The site on this IDEAL domain-containing protein from Exiguobacterium posed a mixed chemical problem: exposed methionines and leucines lay beside acidic side chains, and covering the greasy surface risked stripping water from the charges.

Target sequence: MTERKQRFLRRILTYYTLKRRESKWIIDYWLRNDSKLEQVHFVQNAMFAPKAMIITTYGFDADPFLFKKGEVKTTDPEKAYHDIRLTDEPLYIELNFQGMMMDDEYLSLLEENPFRPEVAVEPKLADAAMNFIAATVNRQEEERLVRLIDEALDARDKHRFQSLSDELRIIRSQL

Starting nanobody: DVQLQASGGGSVQAGGSLRLSCVASQNILTIIAMGWYRQVPGSQRERVALIFRTRLYYAGSVEGRFTISRDNAKNSIYLQMNNLKPEDSAVYYCRAFKGGGYWGQGTQVTVSS

Computed backbone of the complex, before any changes:
Amino acid sequence: MTERKQRFLRRILTYYTLKRRESKWIIDYWLRNDSKLEQVHFVQNAMFAPKAMIITTYGFDADPFLFKKGEVKTTDPEKAYHDIRLTDEPLYIELNFQGMMMDDEYLSLLEENPFRPEVAVEPKLADAAMNFIAATVNRQEEERLVRLIDEALDARDKHRFQSLSDELRIIRSQL
Amino acid sequence: DVQLQASGGGSVQAGGSLRLSCVASQNILTIIAMGWYRQVPGSQRERVALIFRTRLYYAGSVEGRFTISRDNAKNSIYLQMNNLKPEDSAVYYCRAFKGGGYWGQGTQVTVSS
Repeated sequence: MTERKQRFLRRILTYYTLKRRESKWIIDYWLRNDSKLEQVHFVQNAMFAPKAMIITTYGFDADPFLFKKGEVKTTDPEKAYHDIRLTDEPLYIELNFQGMMMDDEYLSLLEENPFRPEVAVEPKLADAAMNFIAATVNRQEEERLVRLIDEALDARDKHRFQSLSDELRIIRSQL
Repeated sequence: DVQLQASGGGSVQAGGSLRLSCVASQNILTIIAMGWYRQVPGSQRERVALIFRTRLYYAGSVEGRFTISRDNAKNSIYLQMNNLKPEDSAVYYCRAFKGGGYWGQGTQVTVSS
């Protein structure tokens, strides 16, 4: 596991540029310290975790850097670097980079975020919250698919039209 | 750990259709992403299609011909393969991503001219 994290992070530093240059100090530190890197967990929605970090590369529209420890937050990677060196705690990181959903190595490193709010709520209330979140996400995806279907019709591309229509059917079945 | 069982492979003439199925051992709503991959002898496995939450991704070589879908009640994903070509012949694998990447056993698809 740590070796896979190292390979992935080296590839990120090779092919991407971090929006905050100083965030490289943190990644370089992890690459030199296996025990620390083993405590780093790649997740989505890291800010739900009690100790969390966001690192973002150019080409992705998200916060350049954010570090949270309990109720304390900072946008300064240097302060985060000093804390990480001095503590031995699980750290949950949201790494944002262009093409991440097409990156099998990253997908294999992703873990479930145990701090997601839907876990600790009454079943009926959790279902309602999940339906609202799913409907919002699916509505945005539905709008994207409708635009692409219109483009396929304008181009008279029957195969693309059929493929996009099938995707739309899936999204609408989840609303 | 996620266990996956793929099925539905077989032989078909060019222009034909096949539908692959993959059943997961866990609730697929808790799985980060699932997809279909294929491999010809002597080559690395290539991703054909992926479902990530509600987003769908396809390899360029199959776009417009293949459709990935999900049935949450059956803990299954599917690959509908239409207008099959001889170059689609391969062993097809499903994969699930949940704190690691897990592979199903392959199912052979053979498309004859």

Every structure here, and every verdict on binding, was computed rather than measured. Numbering runs sequentially along each chain, without an antibody scheme.

At the start, the nanobody's framework residues Y37 and R47 joined R95 of CDR3 around target D104. CDR2 lay against target M101, M102 and L107, CDR1 met target L110 and E111, and CDR3 paired with the backbone of target S108 and L110. This design was the first baseline.

## Candidate 1: L50->Y

The CDR2 mutation L50->Y was computed to be neutral and was not kept. Leucine had only grazed target M101 and L107, whereas tyrosine rested against M102 and L107. There was apparently room for a ring, but little reward for adding one.

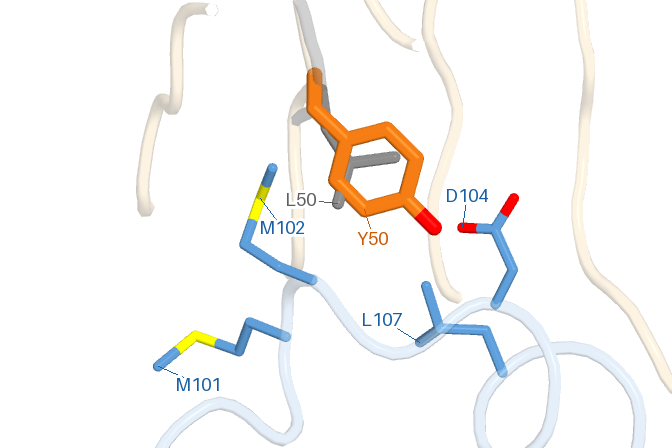
L50->Y near target M101, M102, D104 and L107, with the old side chain gray, the new one orange and target residues blue. Dashes in these pictures mark polar contacts in a single prediction; the text follows the consensus of the predictions, so the two can differ.

## Candidate 2: T54->I and L56->N

Pairing T54->I with L56->N in CDR2 left predicted binding about level, so the baseline stood. As the pose shifted, residue 54 moved from target I171 to A134 and V137, and residue 56 exchanged a glancing contact with target I170 for a backbone hydrogen bond to Q174. Further contacts formed elsewhere, without net benefit.

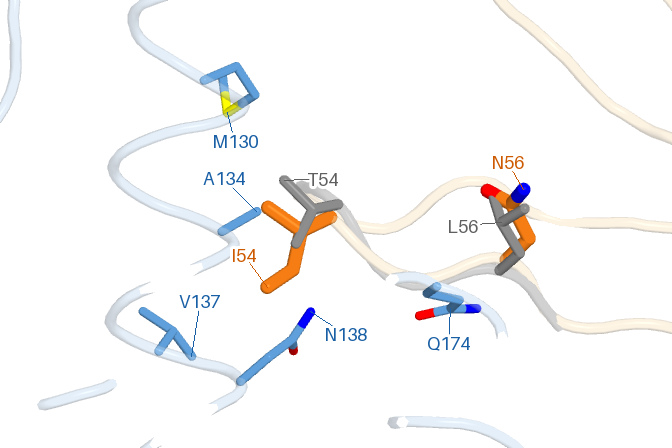
T54->I and L56->N with target M130, A134, V137, N138 and Q174.

## Candidate 3: L50->Y and R95->H

Combining L50->Y with R95->H brought a large predicted loss, and no reliable pose emerged. Since the tyrosine alone had been harmless, the histidine was the likely cause. Shorter than arginine and mostly uncharged, it probably could not sustain the salt bridge to target D104.

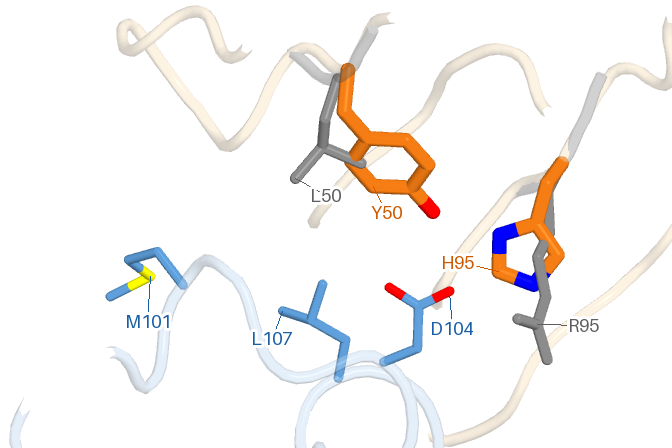
L50->Y and R95->H laid onto the baseline pose, near target M101, D104 and L107.

## Candidate 4: L50->F and Y58->L

With L50->F and Y58->L in CDR2, the model saw no appreciable change, and neither was retained. Phenylalanine settled against target L107, while residue 58 had no lasting contact before or after. The pose shifted, letting binder N72 hydrogen-bond to target D127, but again a ring at position 50 offered no evident advantage.

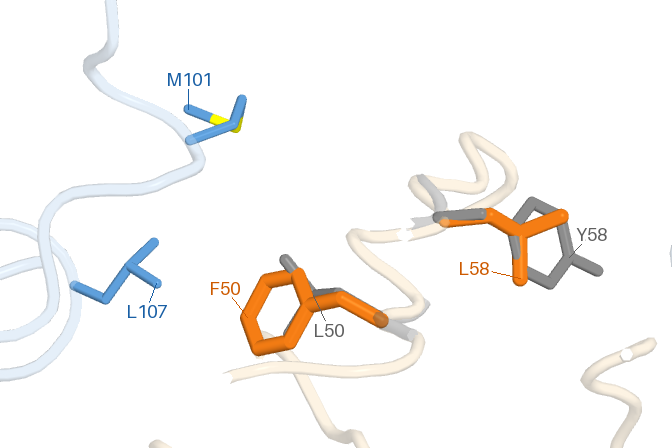
L50->F and Y58->L with target M101 and L107.

## Candidate 5: Y57->F and Y58->A

The CDR2 pair Y57->F and Y58->A was computed to be favorable and became the baseline. Y57 had leaned on target M102; in a shifted pose, phenylalanine covered both M101 and M102. Losing the hydroxyl may have suited these nonpolar methionines. Residue 58 still had no steady partner, though shrinking it could have helped the loop settle, so neither mutation could claim the gain alone.

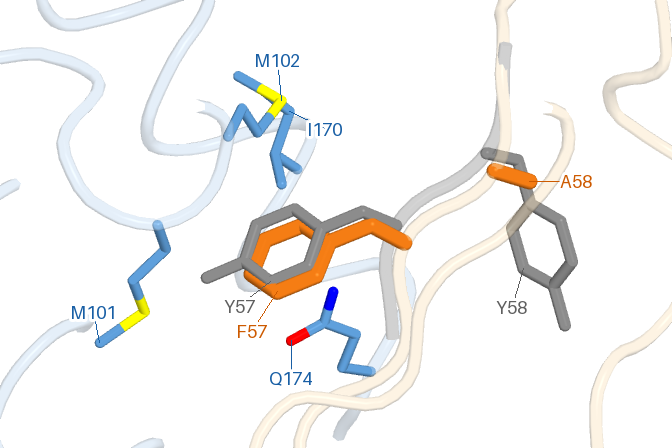
Y57->F and Y58->A with target M101, M102, I170 and Q174.

## Candidate 6: R55->I and G99->T

R55->I in CDR2 and G99->T in CDR3 made the nanobody less likely to bind, by the model, and were dropped. Isoleucine kept the contact with target M101 and added V137. Threonine, however, lost glycine's backbone hydrogen bond to target L110 and merely brushed that stretch. The missing bond may have outweighed the added packing.

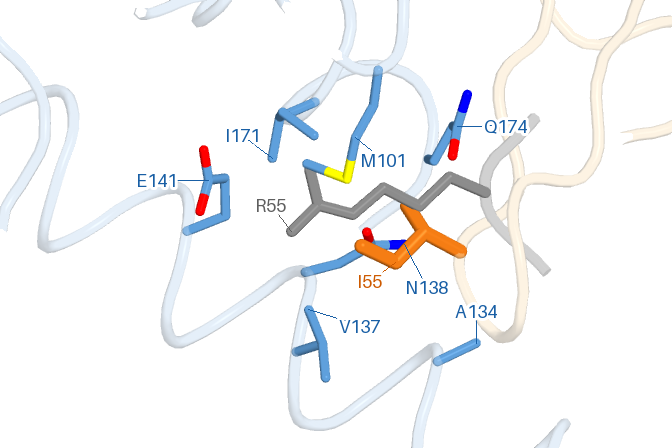
R55->I amid target M101, V137, E141 and their neighbors.

## Candidate 7: I32->N and G100->D

Together, I32->N in CDR1 and G100->D in CDR3 were computed to be strongly unfavorable. I32 had rested on target L110 and E111, and G100 had bonded to the backbone of target S108. The variant could not be placed confidently, so one could only infer that it suffered from lost hydrophobic contact, a new negative charge near an acidic surface, or both.

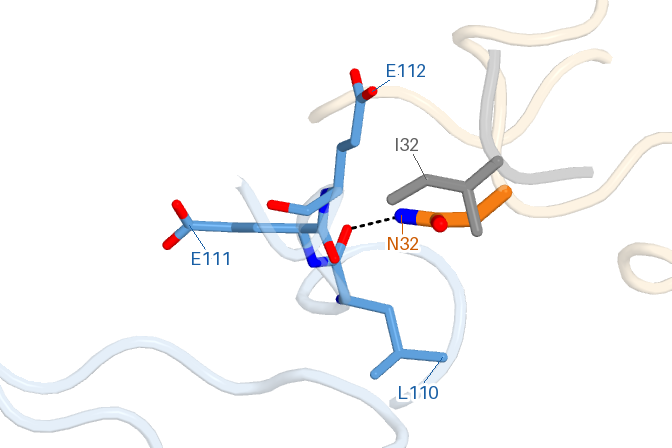
I32->N beside target L110, E111 and E112.

## Candidate 8: F97->I and G99->L

A large predicted loss followed the CDR3 mutations F97->I and G99->L. The F97 ring had spanned target D104, L107 and S108, while G99 held the backbone of target L110. No dependable pose remained. A branched side chain may have been a poor substitute for the flat ring, or leucine may have crowded the backbone pairing.

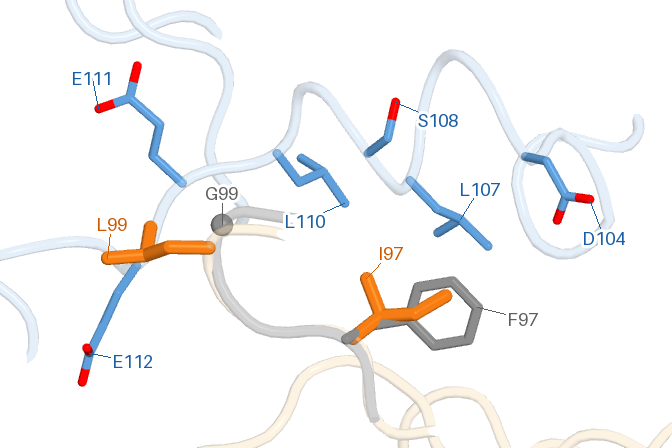
F97->I and G99->L with target D104, L107, S108 and L110 through E112.

## Candidate 9: F52->M and R53->G

In CDR2, F52->M with R53->G gave a predicted gain, and both were carried forward. Flexible methionine kept the ring's contacts with target Q44, M101 and L107, trading L110 for M100. Glycine made no steady contact but removed a positive charge near target R116. Better fit or relieved repulsion could each have helped. The pose also shifted, bringing binder L50 onto target M101 and binder T54 onto target I171, although binder R55 now approached target R144.

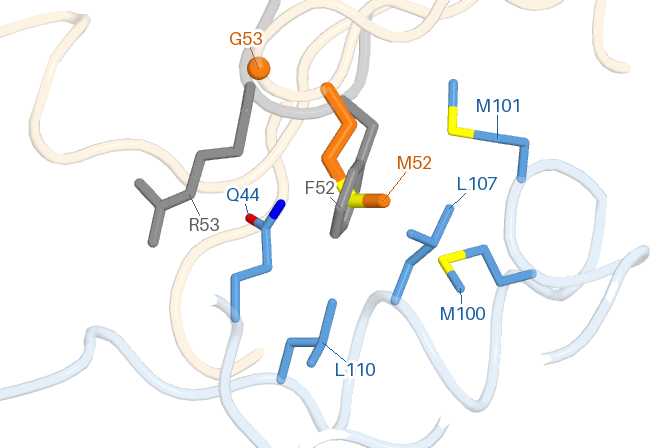
F52->M and R53->G with target Q44, M100, M101, L107 and L110.

## Candidate 10: L50->P and I51->V

By the model, L50->P with I51->V made binding much less likely. The nanobody adopted a different pose: residue 50 left target M101 for M102 and Q174, and residue 51, previously skimming target M101 and I170, pressed against M101 and L107. Proline restricts the backbone and lacks an amide hydrogen, so it may have distorted the base of CDR2.

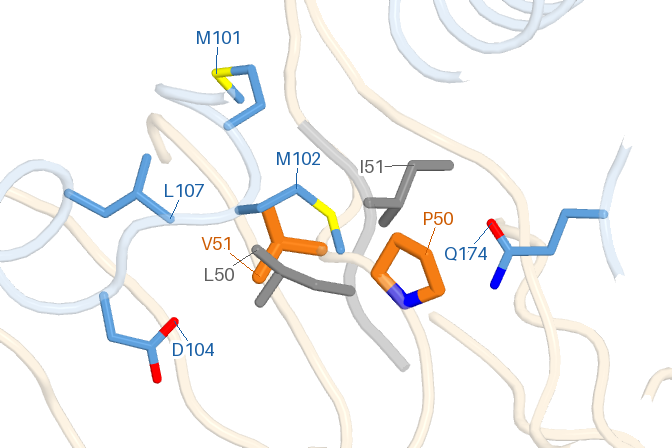
L50->P and I51->V with target M101, M102, D104, L107 and Q174.

## Candidate 11: T30->S and R55->K

T30->S in CDR1 and R55->K in CDR2 were computed to be unfavorable. Residue 30 only brushed target E112 either way. R55, despite its proximity to target R144, had lain against target F60, M101 and E141 and formed a salt bridge with E141; lysine retained only M101. Binder M52, T54 and L56 also lost contacts as the pose shifted, suggesting that charge alone could not replace arginine's reach and broad tip.

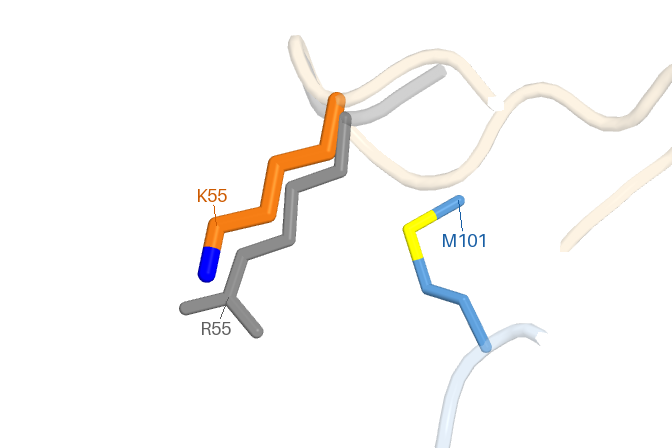
R55->K beside target M101.

## Candidate 12: A33->L and R55->Y

A33->L in CDR1, combined with R55->Y, produced a large predicted loss. Alanine had just reached target L107, so leucine may have been too bulky, and tyrosine could not reproduce arginine's salt bridge to target E141. Without a trustworthy pose, both explanations remained tentative.

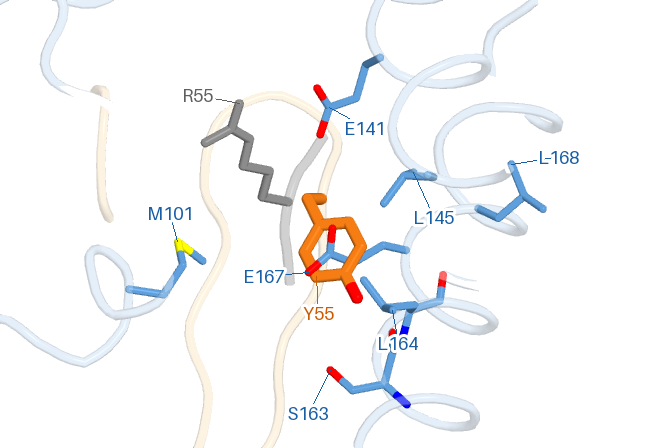
R55->Y laid onto the baseline pose, with target M101, E141, E167 and nearby residues.

## Candidate 13: I32->V

The single CDR1 mutation I32->V made binding more likely, by the model, and entered the baseline. Valine, one carbon smaller but still branched and nonpolar, sat against target L110 and E111 just as isoleucine had. The contacts did not explain the gain.

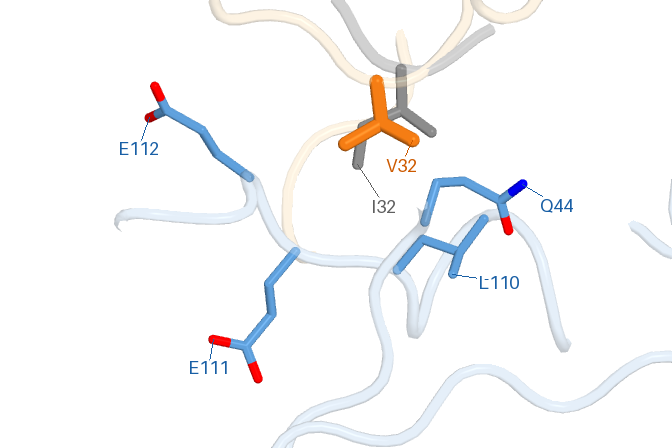
I32->V with target Q44, L110, E111 and E112.

## Candidate 14: L56->D and F97->N

The model rated L56->D with F97->N as strongly unfavorable and found no convincing pose. Leucine had covered target I170, and phenylalanine target L107 and S108. Small polar replacements probably served these largely nonpolar contacts poorly, though their effects could not be separated.

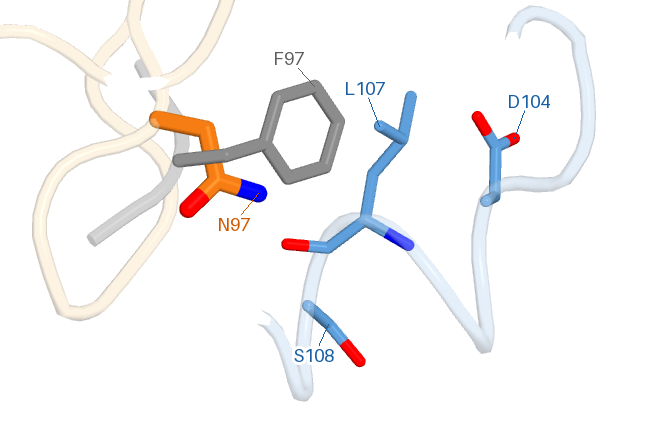
F97->N near target D104, L107 and S108.

## Candidate 15: L56->N and G100->T

For L56->N with G100->T, the predicted loss was large. Asparagine gave up target I170 and scarcely reached M101, while threonine preserved the backbone bond to target S108. Lost packing or strain in CDR3 could have been responsible. L56->N had been tolerated with a different partner and baseline in candidate 2, which cautioned against blaming it alone.

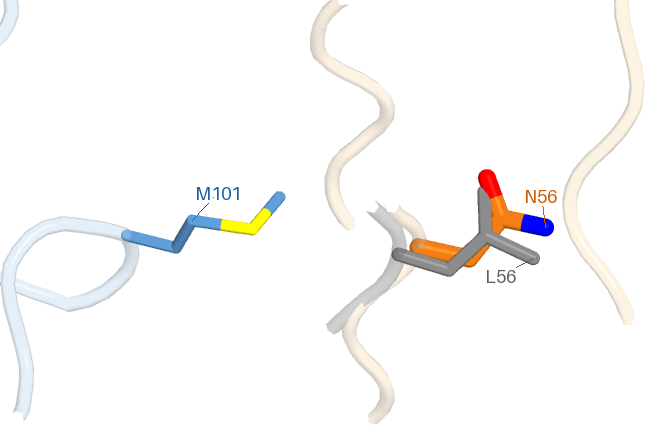
L56->N near target M101.

## Candidate 16: G99->N

On its own, G99->N was computed to be neutral, leaving the baseline in place. Asparagine maintained the backbone bond to target L110 and added contact with E111. Binder F97 gained target D104, while binder L29 lost target M130. Glycine was evidently not essential here.

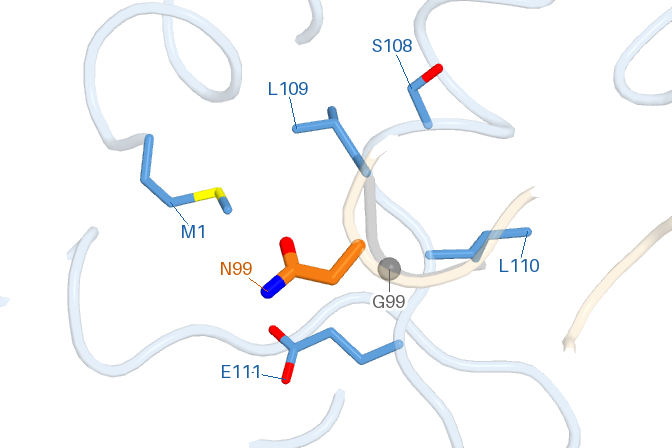
G99->N with target M1 and S108 through E111.

## The final design and what the target favors

The best design was candidate 13, carrying I32->V, F52->M, R53->G, Y57->F and Y58->A. It showed a large predicted gain over the start, with a confidently modelled interface.

Final nanobody: DVQLQASGGGSVQAGGSLRLSCVASQNILTIVAMGWYRQVPGSQRERVALIMGTRLFAAGSVEGRFTISRDNAKNSIYLQMNNLKPEDSAVYYCRAFKGGGYWGQGTQVTVSS

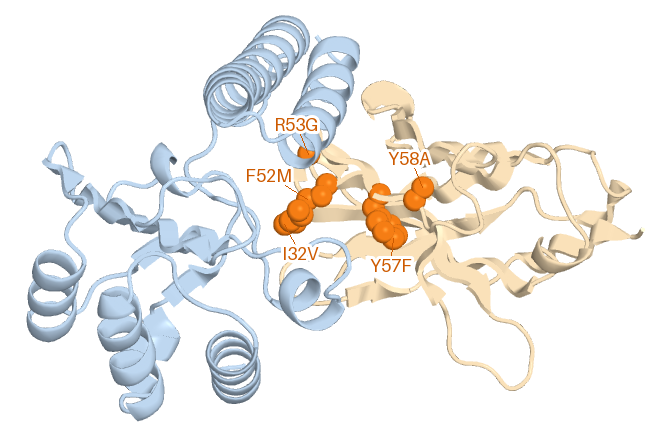
The final complex, with the target pale blue, the binder pale orange and side chains that differ from the start as orange spheres.

The predictions favor a binder that meets target D104 with a hydrogen bond from Y37 and salt bridges from R47 and R95, while K98 pairs with target E112. Around these they favor nonpolar packing: binder L50, M52 and F57 over target M101, M102 and L107, a compact V32 against target L110, and aromatic F97 on target L107. Binder T54 and L56 extend the interface to target I171 and I170. Arginine appears preferable at binder position 55 and an uncharged residue at 53, though both were tested only in paired mutations. Binder positions 99 and 100 seem to need residues that allow backbone pairing with target L110 and S108, as glycine did at both and asparagine did at 99.

The predictions discourage removing the charge at binder position 95 and give no reason to enlarge position 50. Less certainly, since the mutations came in pairs, they argue against proline at 50, polar residues at 32 or 97, added bulk at 33, and replacing glycine at 100.